Shaping a helical minibinder against a CX domain-containing protein

The target is a CX domain-containing protein from Caenorhabditis, and the sequence used here may be just one domain of it.

Target sequence: MNVSLISVLFFLVTSCEGYRRVHRIRYDSTQLRVYLFSDSNVTSTYFESQAQIYIIKHPTVPITFDNISYYWNGLFQKSEEAEKVCKYGLTELDVELFNARFSNGTNPAALFFECSKWDECCGTKCCNNITGFLVTYGIN

Starting binder, a 63-residue minibinder with two helices: SERARRRKMRQKLMEQLEKLAKQYQKVRKKLANSGGGDSKKYRKQLRQLKKKMKKLIIQIQAL

Modelled complex:
Amino acid sequence: MNVSLISVLFFLVTSCEGYRRVHRIRYDSTQLRVYLFSDSNVTSTYFESQAQIYIIKHPTVPITFDNISYYWNGLFQKSEEAEKVCKYGLTELDVELFNARFSNGTNPAALFFECSKWDECCGTKCCNNITGFLVTYGIN
Amino acid sequence: SERARRRKMRQKLMEQLEKLAKQYQKVRKKLANSGGGDSKKYRKQLRQLKKKMKKLIIQIQAL
């Protein structure tokens, strides 16, 4: 039971953490956060800074990046062409977005956006899912 | 913008791809029900549909 078992459990936990980190990098909010928070002109468009906390200026105005409109939870406005709605739940790993505040002091819980029908929801991005398409139609 | 144009084109090509995939399923059902009589005809149709879909997939992945 001793040191050998503890060592195996440590390696298993460490290996799972490494896999989850690589997966999260691909399926996270990094590009959106870089866009929002590396240029103060962009940041001030969507946020006001008070006591090192970002306050969402106009929650009903979506964040636009890379031709995707991101809506805060509860404020999603579906387009006429909407085929697939994606929800990105915010966690501590989303740093500035997770710690942001609405004017009433509450934290945003998620971002909502649209992808095409055959895309997969891919963090805050839309990723092409040709494999899923082929499986759905039974094409070998 | 260019990204918006590419996204609209990708969506249009995916619609064309879906039409071909639905035709593929229909011919596949006909093959399964043919009992062998027309099976060569339907296998040829499936190969042709698959070739068209592969061309579209390449175009979609290039966008």

The starting site centres on the target's aromatic Trp118, Phe133 and Tyr137, with nonpolar Ile130 and Ile139 and charged Asp66 and Lys117 also involved. All structures and binding effects described here are predicted by computation, and none has been measured. Each trial makes several replacements in the parent, the best design so far.

Trial 1 makes Met14Leu, Glu15Leu, Ile57Tyr and Ile60Leu, and the variant is a far poorer predicted binder. In the parent, Met14 lies against target Trp118 and Phe133, and Ile57 against target Ile130. A branched leucine or bulky tyrosine may fit these places badly, but the variant has no reliable binding pose to inspect.

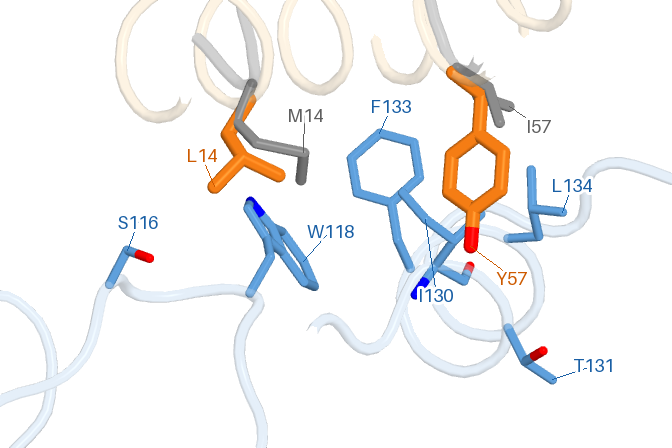
Ile57Tyr and Met14Leu near target Trp118, Ile130 and Phe133, with the variant overlaid on the parent's pose; old side chains are gray, new ones orange and target residues blue. In every panel, a dashed line is a polar contact in that particular model; the text counts only contacts that most of the models share.

Trial 2 combines Lys8His, Met14Asn, Lys22Trp and Ile57Tyr, and is predicted to bind much worse. Again the pose is uncertain. Polar asparagine seems a poor substitute for methionine against aromatic rings, although both trials so far change positions 14 and 57 together, so their effects cannot be separated.

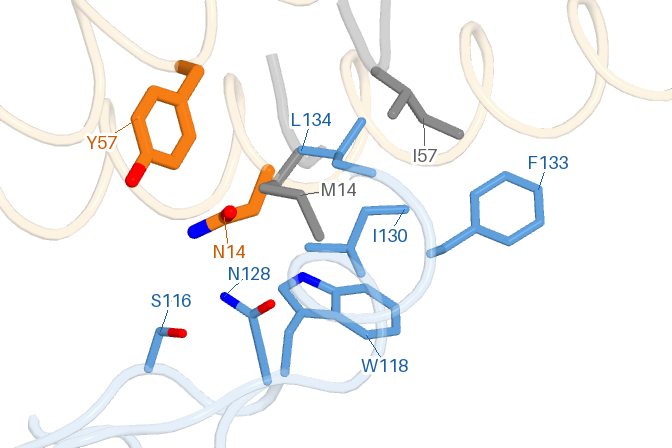
Met14Asn and Ile57Tyr near target Trp118, Ile130 and Phe133.

In trial 3, Gln11Asp, Glu15Asp and Leu17Met are together predicted to strengthen binding. Gln11 only grazed target Ser116, whereas Asp11 hydrogen-bonds to it and rests against Trp118. Position 15, previously free, gains a salt bridge to target Lys117 and a hydrogen bond to Trp118. Met17 keeps leucine's contact with target Phe133. Short carboxylates plausibly suit this loop's hydrogen-bond donors, and the variant becomes the parent.

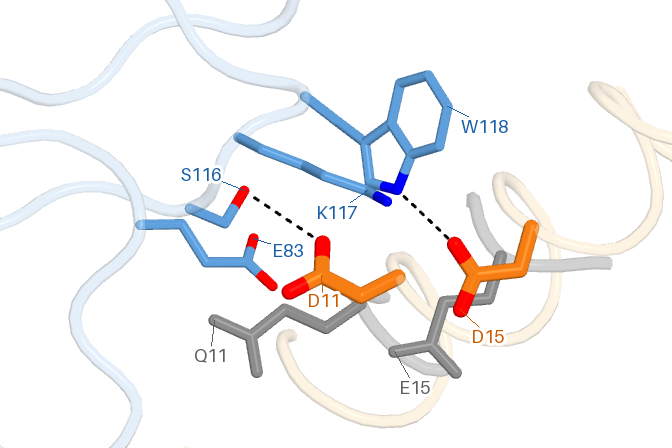
Gln11Asp and Glu15Asp beside target Ser116, Lys117 and Trp118.

With Lys19Pro, Val27Thr, Lys54Gly and Gln61Met in trial 4, the modelled interaction gets much stronger. Gln61 merely brushed target Ile130, but Met61 packs against Leu9 and Val13 in the target's N-terminal helix. Gly54 lightly touches target Leu9 and Phe10, and binder Ile57 leaves Ile130. Removing a lysine and adding a nonpolar side chain may let the binder's second helix settle onto this greasy surface. Pro19 and Thr27 make no lasting target contact, and all four replacements are carried forward.

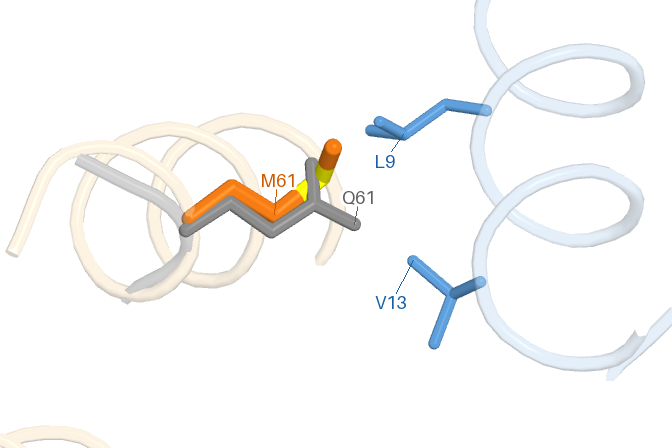
Gln61Met beside target Leu9 and Val13, with the earlier binder overlaid on the new pose.

Trial 5, with Gln25Glu, Arg28His and Ile58Gln, is predicted to be damaging. Gln25 and Arg28 hydrogen-bond to the target backbone at Thr136 and Gly138, and both bonds disappear. Charged glutamate cannot donate to a carbonyl, and histidine is probably too short. Gln58 also gives up isoleucine's packing against target Leu9.

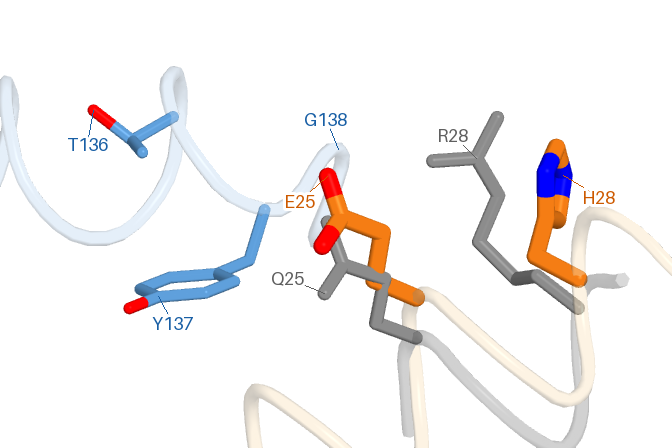
Gln25Glu and Arg28His near target Thr136, Tyr137 and Gly138.

Trial 6 introduces Ala4Met, Met17Leu and Glu18His, giving a poorer predicted binder. Positions 4 and 17 keep their target partners, Asn67 and Phe133. His18 touches all three central aromatic residues but loses glutamate's salt bridge to target Lys117. Binder Asp15 forms one instead, so the contacts give no clear explanation.

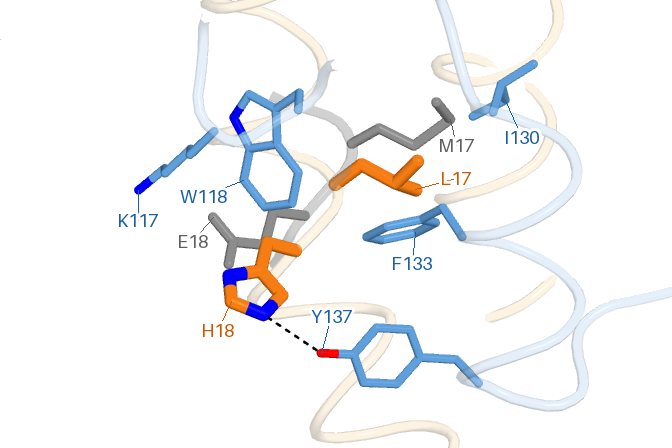
Glu18His and Met17Leu among target Lys117, Trp118, Phe133 and Tyr137.

Arg3Lys and Arg28Lys, in trial 7, are predicted to be advantageous. Lys3 preserves the salt bridge to target Asp66, and Lys28 the hydrogen bond to the Gly138 backbone. Elsewhere, binder Lys50 and Lys51 gain packing against target Ser7 and Val3. The slimmer lysines may allow better seating while keeping the charge, and this variant is the new parent.

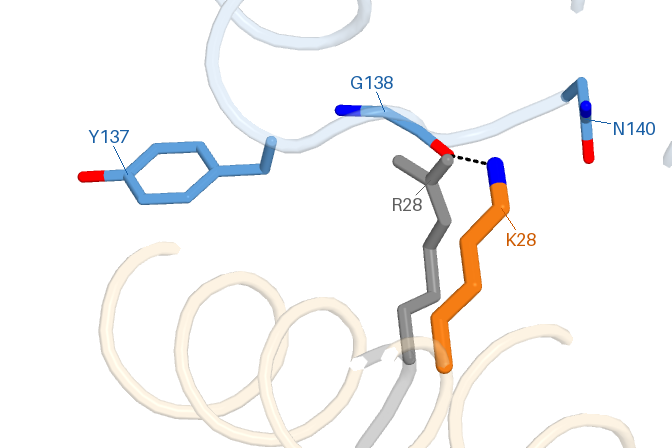
Arg28Lys near target Tyr137, Gly138 and Asn140.

Trial 8 makes Asp11Val, Met17Leu and Lys51Gln, which are predicted to weaken binding greatly. Valine's side chain cannot make aspartate's hydrogen bond to target Ser116, and Gln51 loses contact with target Val3 and Ile6. Leu17 still meets target Phe133. Binder Arg7 and Arg10 both lose their salt bridges to target Asp119, suggesting a disturbance of the wider polar network.

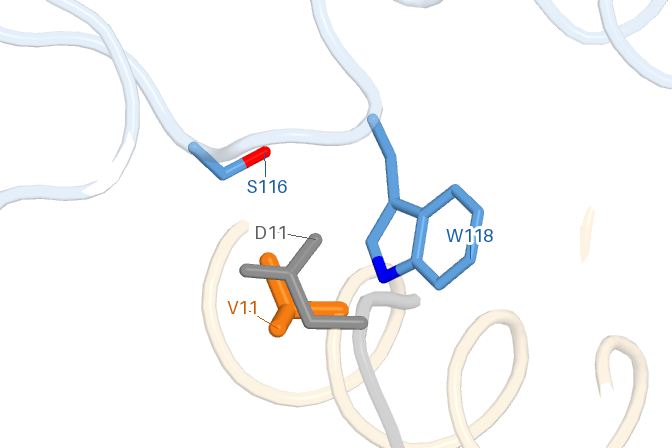
Asp11Val beside target Ser116 and Trp118.

The variant in trial 9, with Ala4Met and Ile58Val, is predicted to bind worse. Met4 touches target Asn67 just as alanine does. Ile58 packs against target Met1 and Leu9, whereas valine, one carbon smaller, only skims Leu9. The patch may need isoleucine's extra reach.

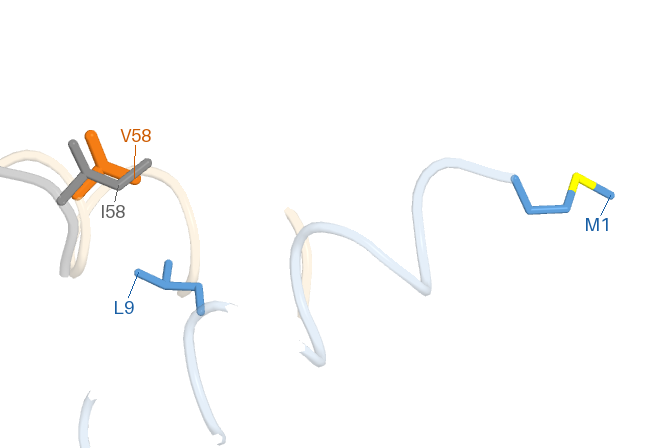
Ile58Val near target Met1 and Leu9.

In trial 10, Arg7Tyr and Met14Trp make the modelled interaction weaker. Tyr7 trades the salt bridge to target Asp119 for packing against Asn67. Trp14 adds target Ile130 to methionine's partners, but binder Asp11 and Asp15 lose their hydrogen bonds to Ser116 and Trp118. The large ring may crowd that target loop.

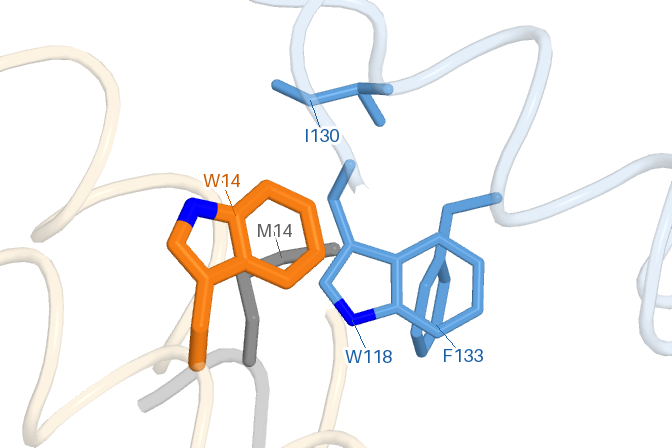
Met14Trp among target Trp118, Ile130 and Phe133.

Trial 11 brings Met17Leu, Ser39Ala and Met61Asn, and the result is a much poorer predicted binder. Short, polar Asn61 loses methionine's hold on target Val13, a likely cost, while position 39 stays clear of the target. Leu17 keeps its contact with target Phe133. It has now appeared in three losing variants, though never alone.

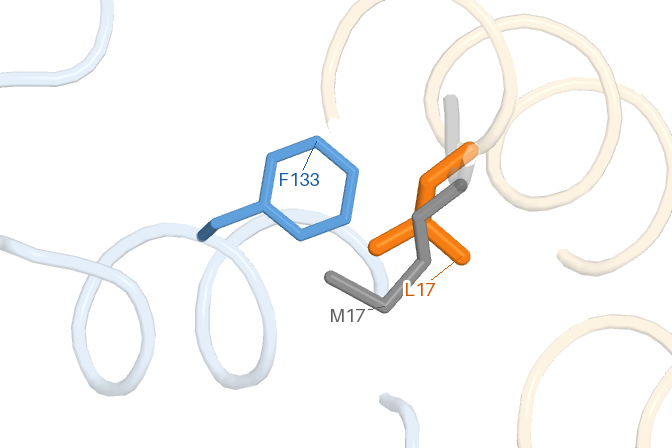
Met17Leu against target Phe133.

Arg7Ile and Lys50Arg, in trial 12, are predicted to be damaging. Ile7 cannot pair with target Asp119. The parent's Lys50 lies along target Ile6, Ser7 and Phe10 and hydrogen-bonds to Ser7 and the Asn140 backbone, while Arg50 only brushes Asn140. The charge is unchanged, so arginine's broader tip may simply not fit.

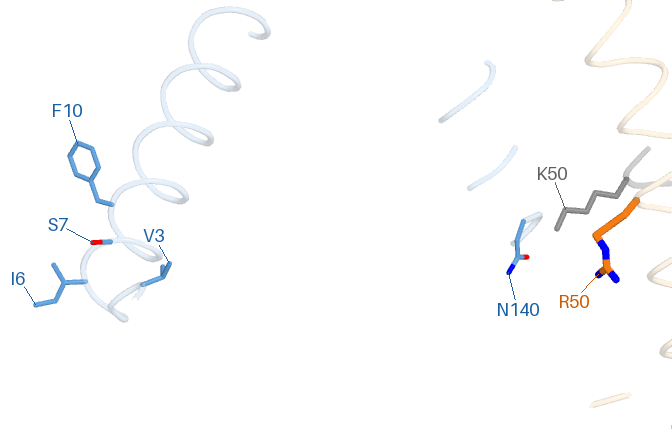
Lys50Arg near target Ile6, Ser7, Phe10 and Asn140.

Trial 13 pairs Asp11Phe with Gln25Leu and is predicted to weaken binding. Phe11 packs against target Ser116, Trp118 and Asp119, and Leu25 stays on Tyr137, but the hydrogen bonds to Ser116 and the Thr136 backbone are gone. Nonpolar contact apparently does not make up for them.

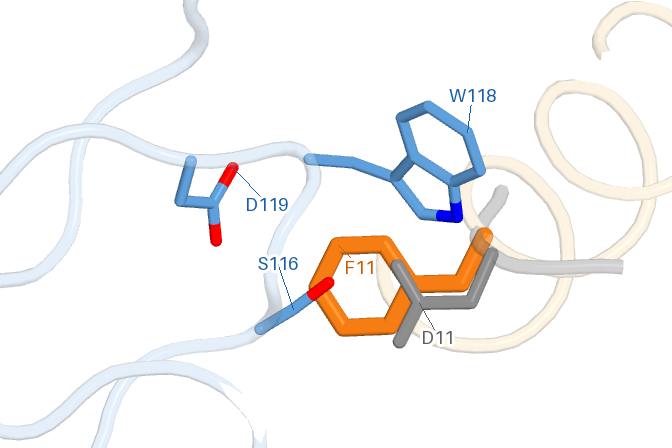
Asp11Phe beside target Ser116, Trp118 and Asp119.

With Glu18Tyr and Lys22Asn, trial 14 is predicted to bind far worse. Tyr18 touches target Trp118 and Tyr137 but lacks glutamate's hydrogen bond to the latter. Asn22 hardly reaches the Tyr137 ring, against which lysine's long chain rests. Both changes plausibly loosen the grip on this one target residue.

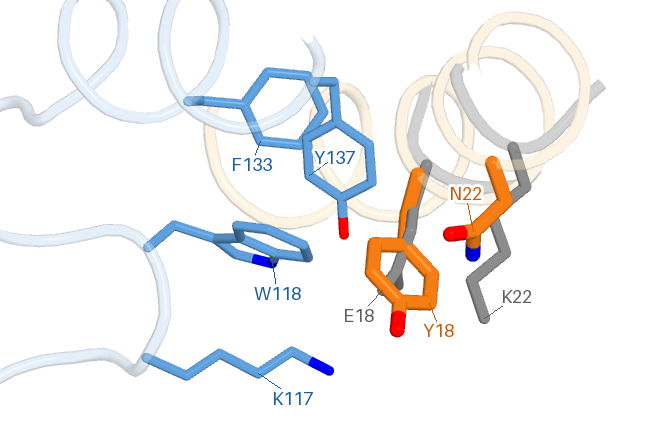
Glu18Tyr and Lys22Asn near target Trp118 and Tyr137.

Trial 15 makes Glu18His, Leu46Met and Ile58Val, and the modelled interaction gets weaker. His18 retains the hydrogen bond to target Tyr137, and position 46 remains off the interface. Val58 loses target Met1 and Leu9, while binder Arg47, Lys50 and Lys51 shed contacts with the same target helix. The resemblance to trial 9 casts suspicion on valine without isolating it.

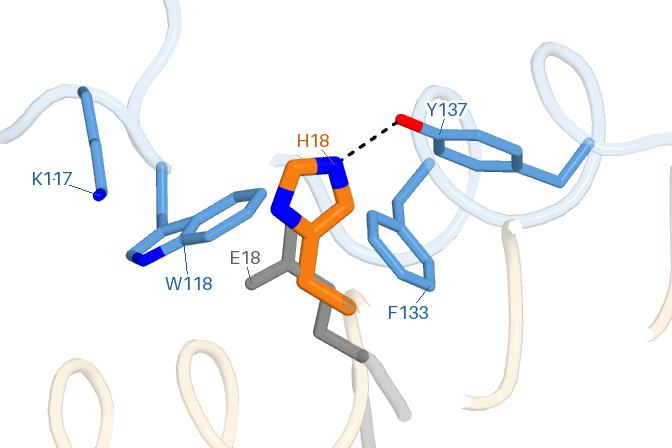
Glu18His near target Trp118, Phe133 and Tyr137.

In trial 16, Lys22Ile and Met53Trp are predicted to be highly damaging. Ile22 still touches target Tyr137, and Trp53 adds Leu134 to methionine's contact with target Ile139. However, binder Gln25 and Lys28 lose their hydrogen bonds to the target backbone, perhaps because tryptophan's bulk displaces that stretch.

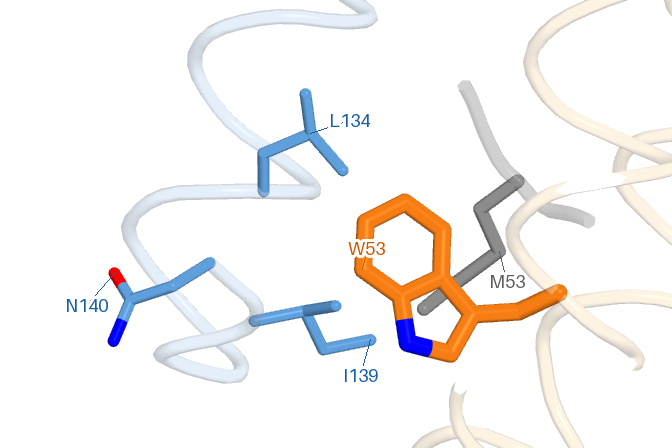
Met53Trp near target Leu134, Ile139 and Asn140.

Trial 17 combines Arg7Ser, Arg47Ala and Ile57Arg, giving a far poorer predicted binder. Ser7 no longer reaches target Asp119, and Ala47 loses target Val3. Arg57 leaves isoleucine's partners, target Leu9 and Phe10, for Ile130 and Leu134. A charge is probably costly among these nonpolar side chains.

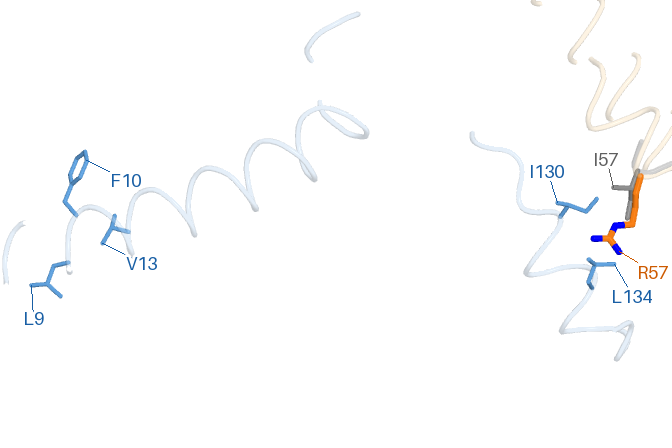
Ile57Arg among target Leu9, Phe10, Ile130 and Leu134.

The best design overall is the parent from trial 7, which carries the replacements of trials 3, 4 and 7. It has a confidently modelled interface and is predicted to bind far better than the starting design.

Final sequence: SEKARRRKMRDKLMDQMEPLAKQYQKTKKKLANSGGGDSKKYRKQLRQLKKKMGKLIIQIMAL

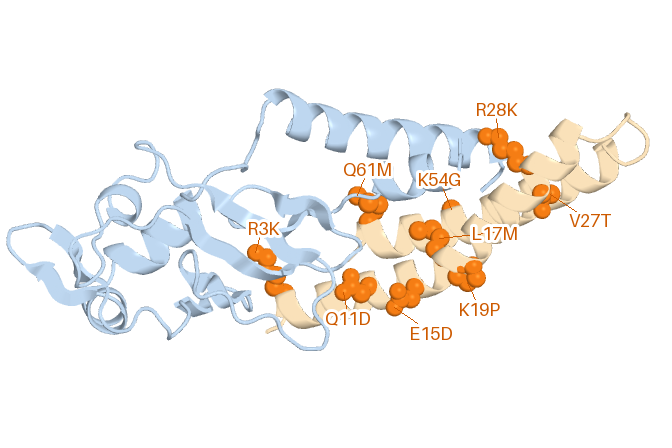
The final complex, with the target pale blue, the binder pale orange and side chains that differ from the start as orange spheres.

On the binder's first helix, the predictions favor a nonpolar core with polar partners around it. Met14, Met17 and Ala21 cover target Phe133, with Met14 also on Trp118, and Tyr24 meets target Ile139. Lys3, Arg7 and Arg10 supply positive charge for target Asp66 and Asp119. Asp11, Asp15 and Glu18 hydrogen-bond to target Ser116, Trp118 and Tyr137. Long Lys22 rests on Tyr137, while Gln25 and Lys28 offer hydrogen-bond donors to the neighbouring target backbone.

On the second helix, the predictions favor nonpolar Ile57, Ile58 and Met61 against the target's N-terminal helix, and Met53 against target Ile139. Long side chains at 47, 50 and 51 extend the contact, with lysine preferred at 50 and little bulk at 54.

Because replacements come in groups, these preferences are inferences. The predictions argue against tryptophan at binder positions 14 and 53, aromatic rings at 18, nonpolar residues at 11 and 25, removing the charge at 7, and shorter or polar side chains at 57, 58 and 61. Extra packing here is not expected to repay the loss of a well-placed hydrogen bond or salt bridge.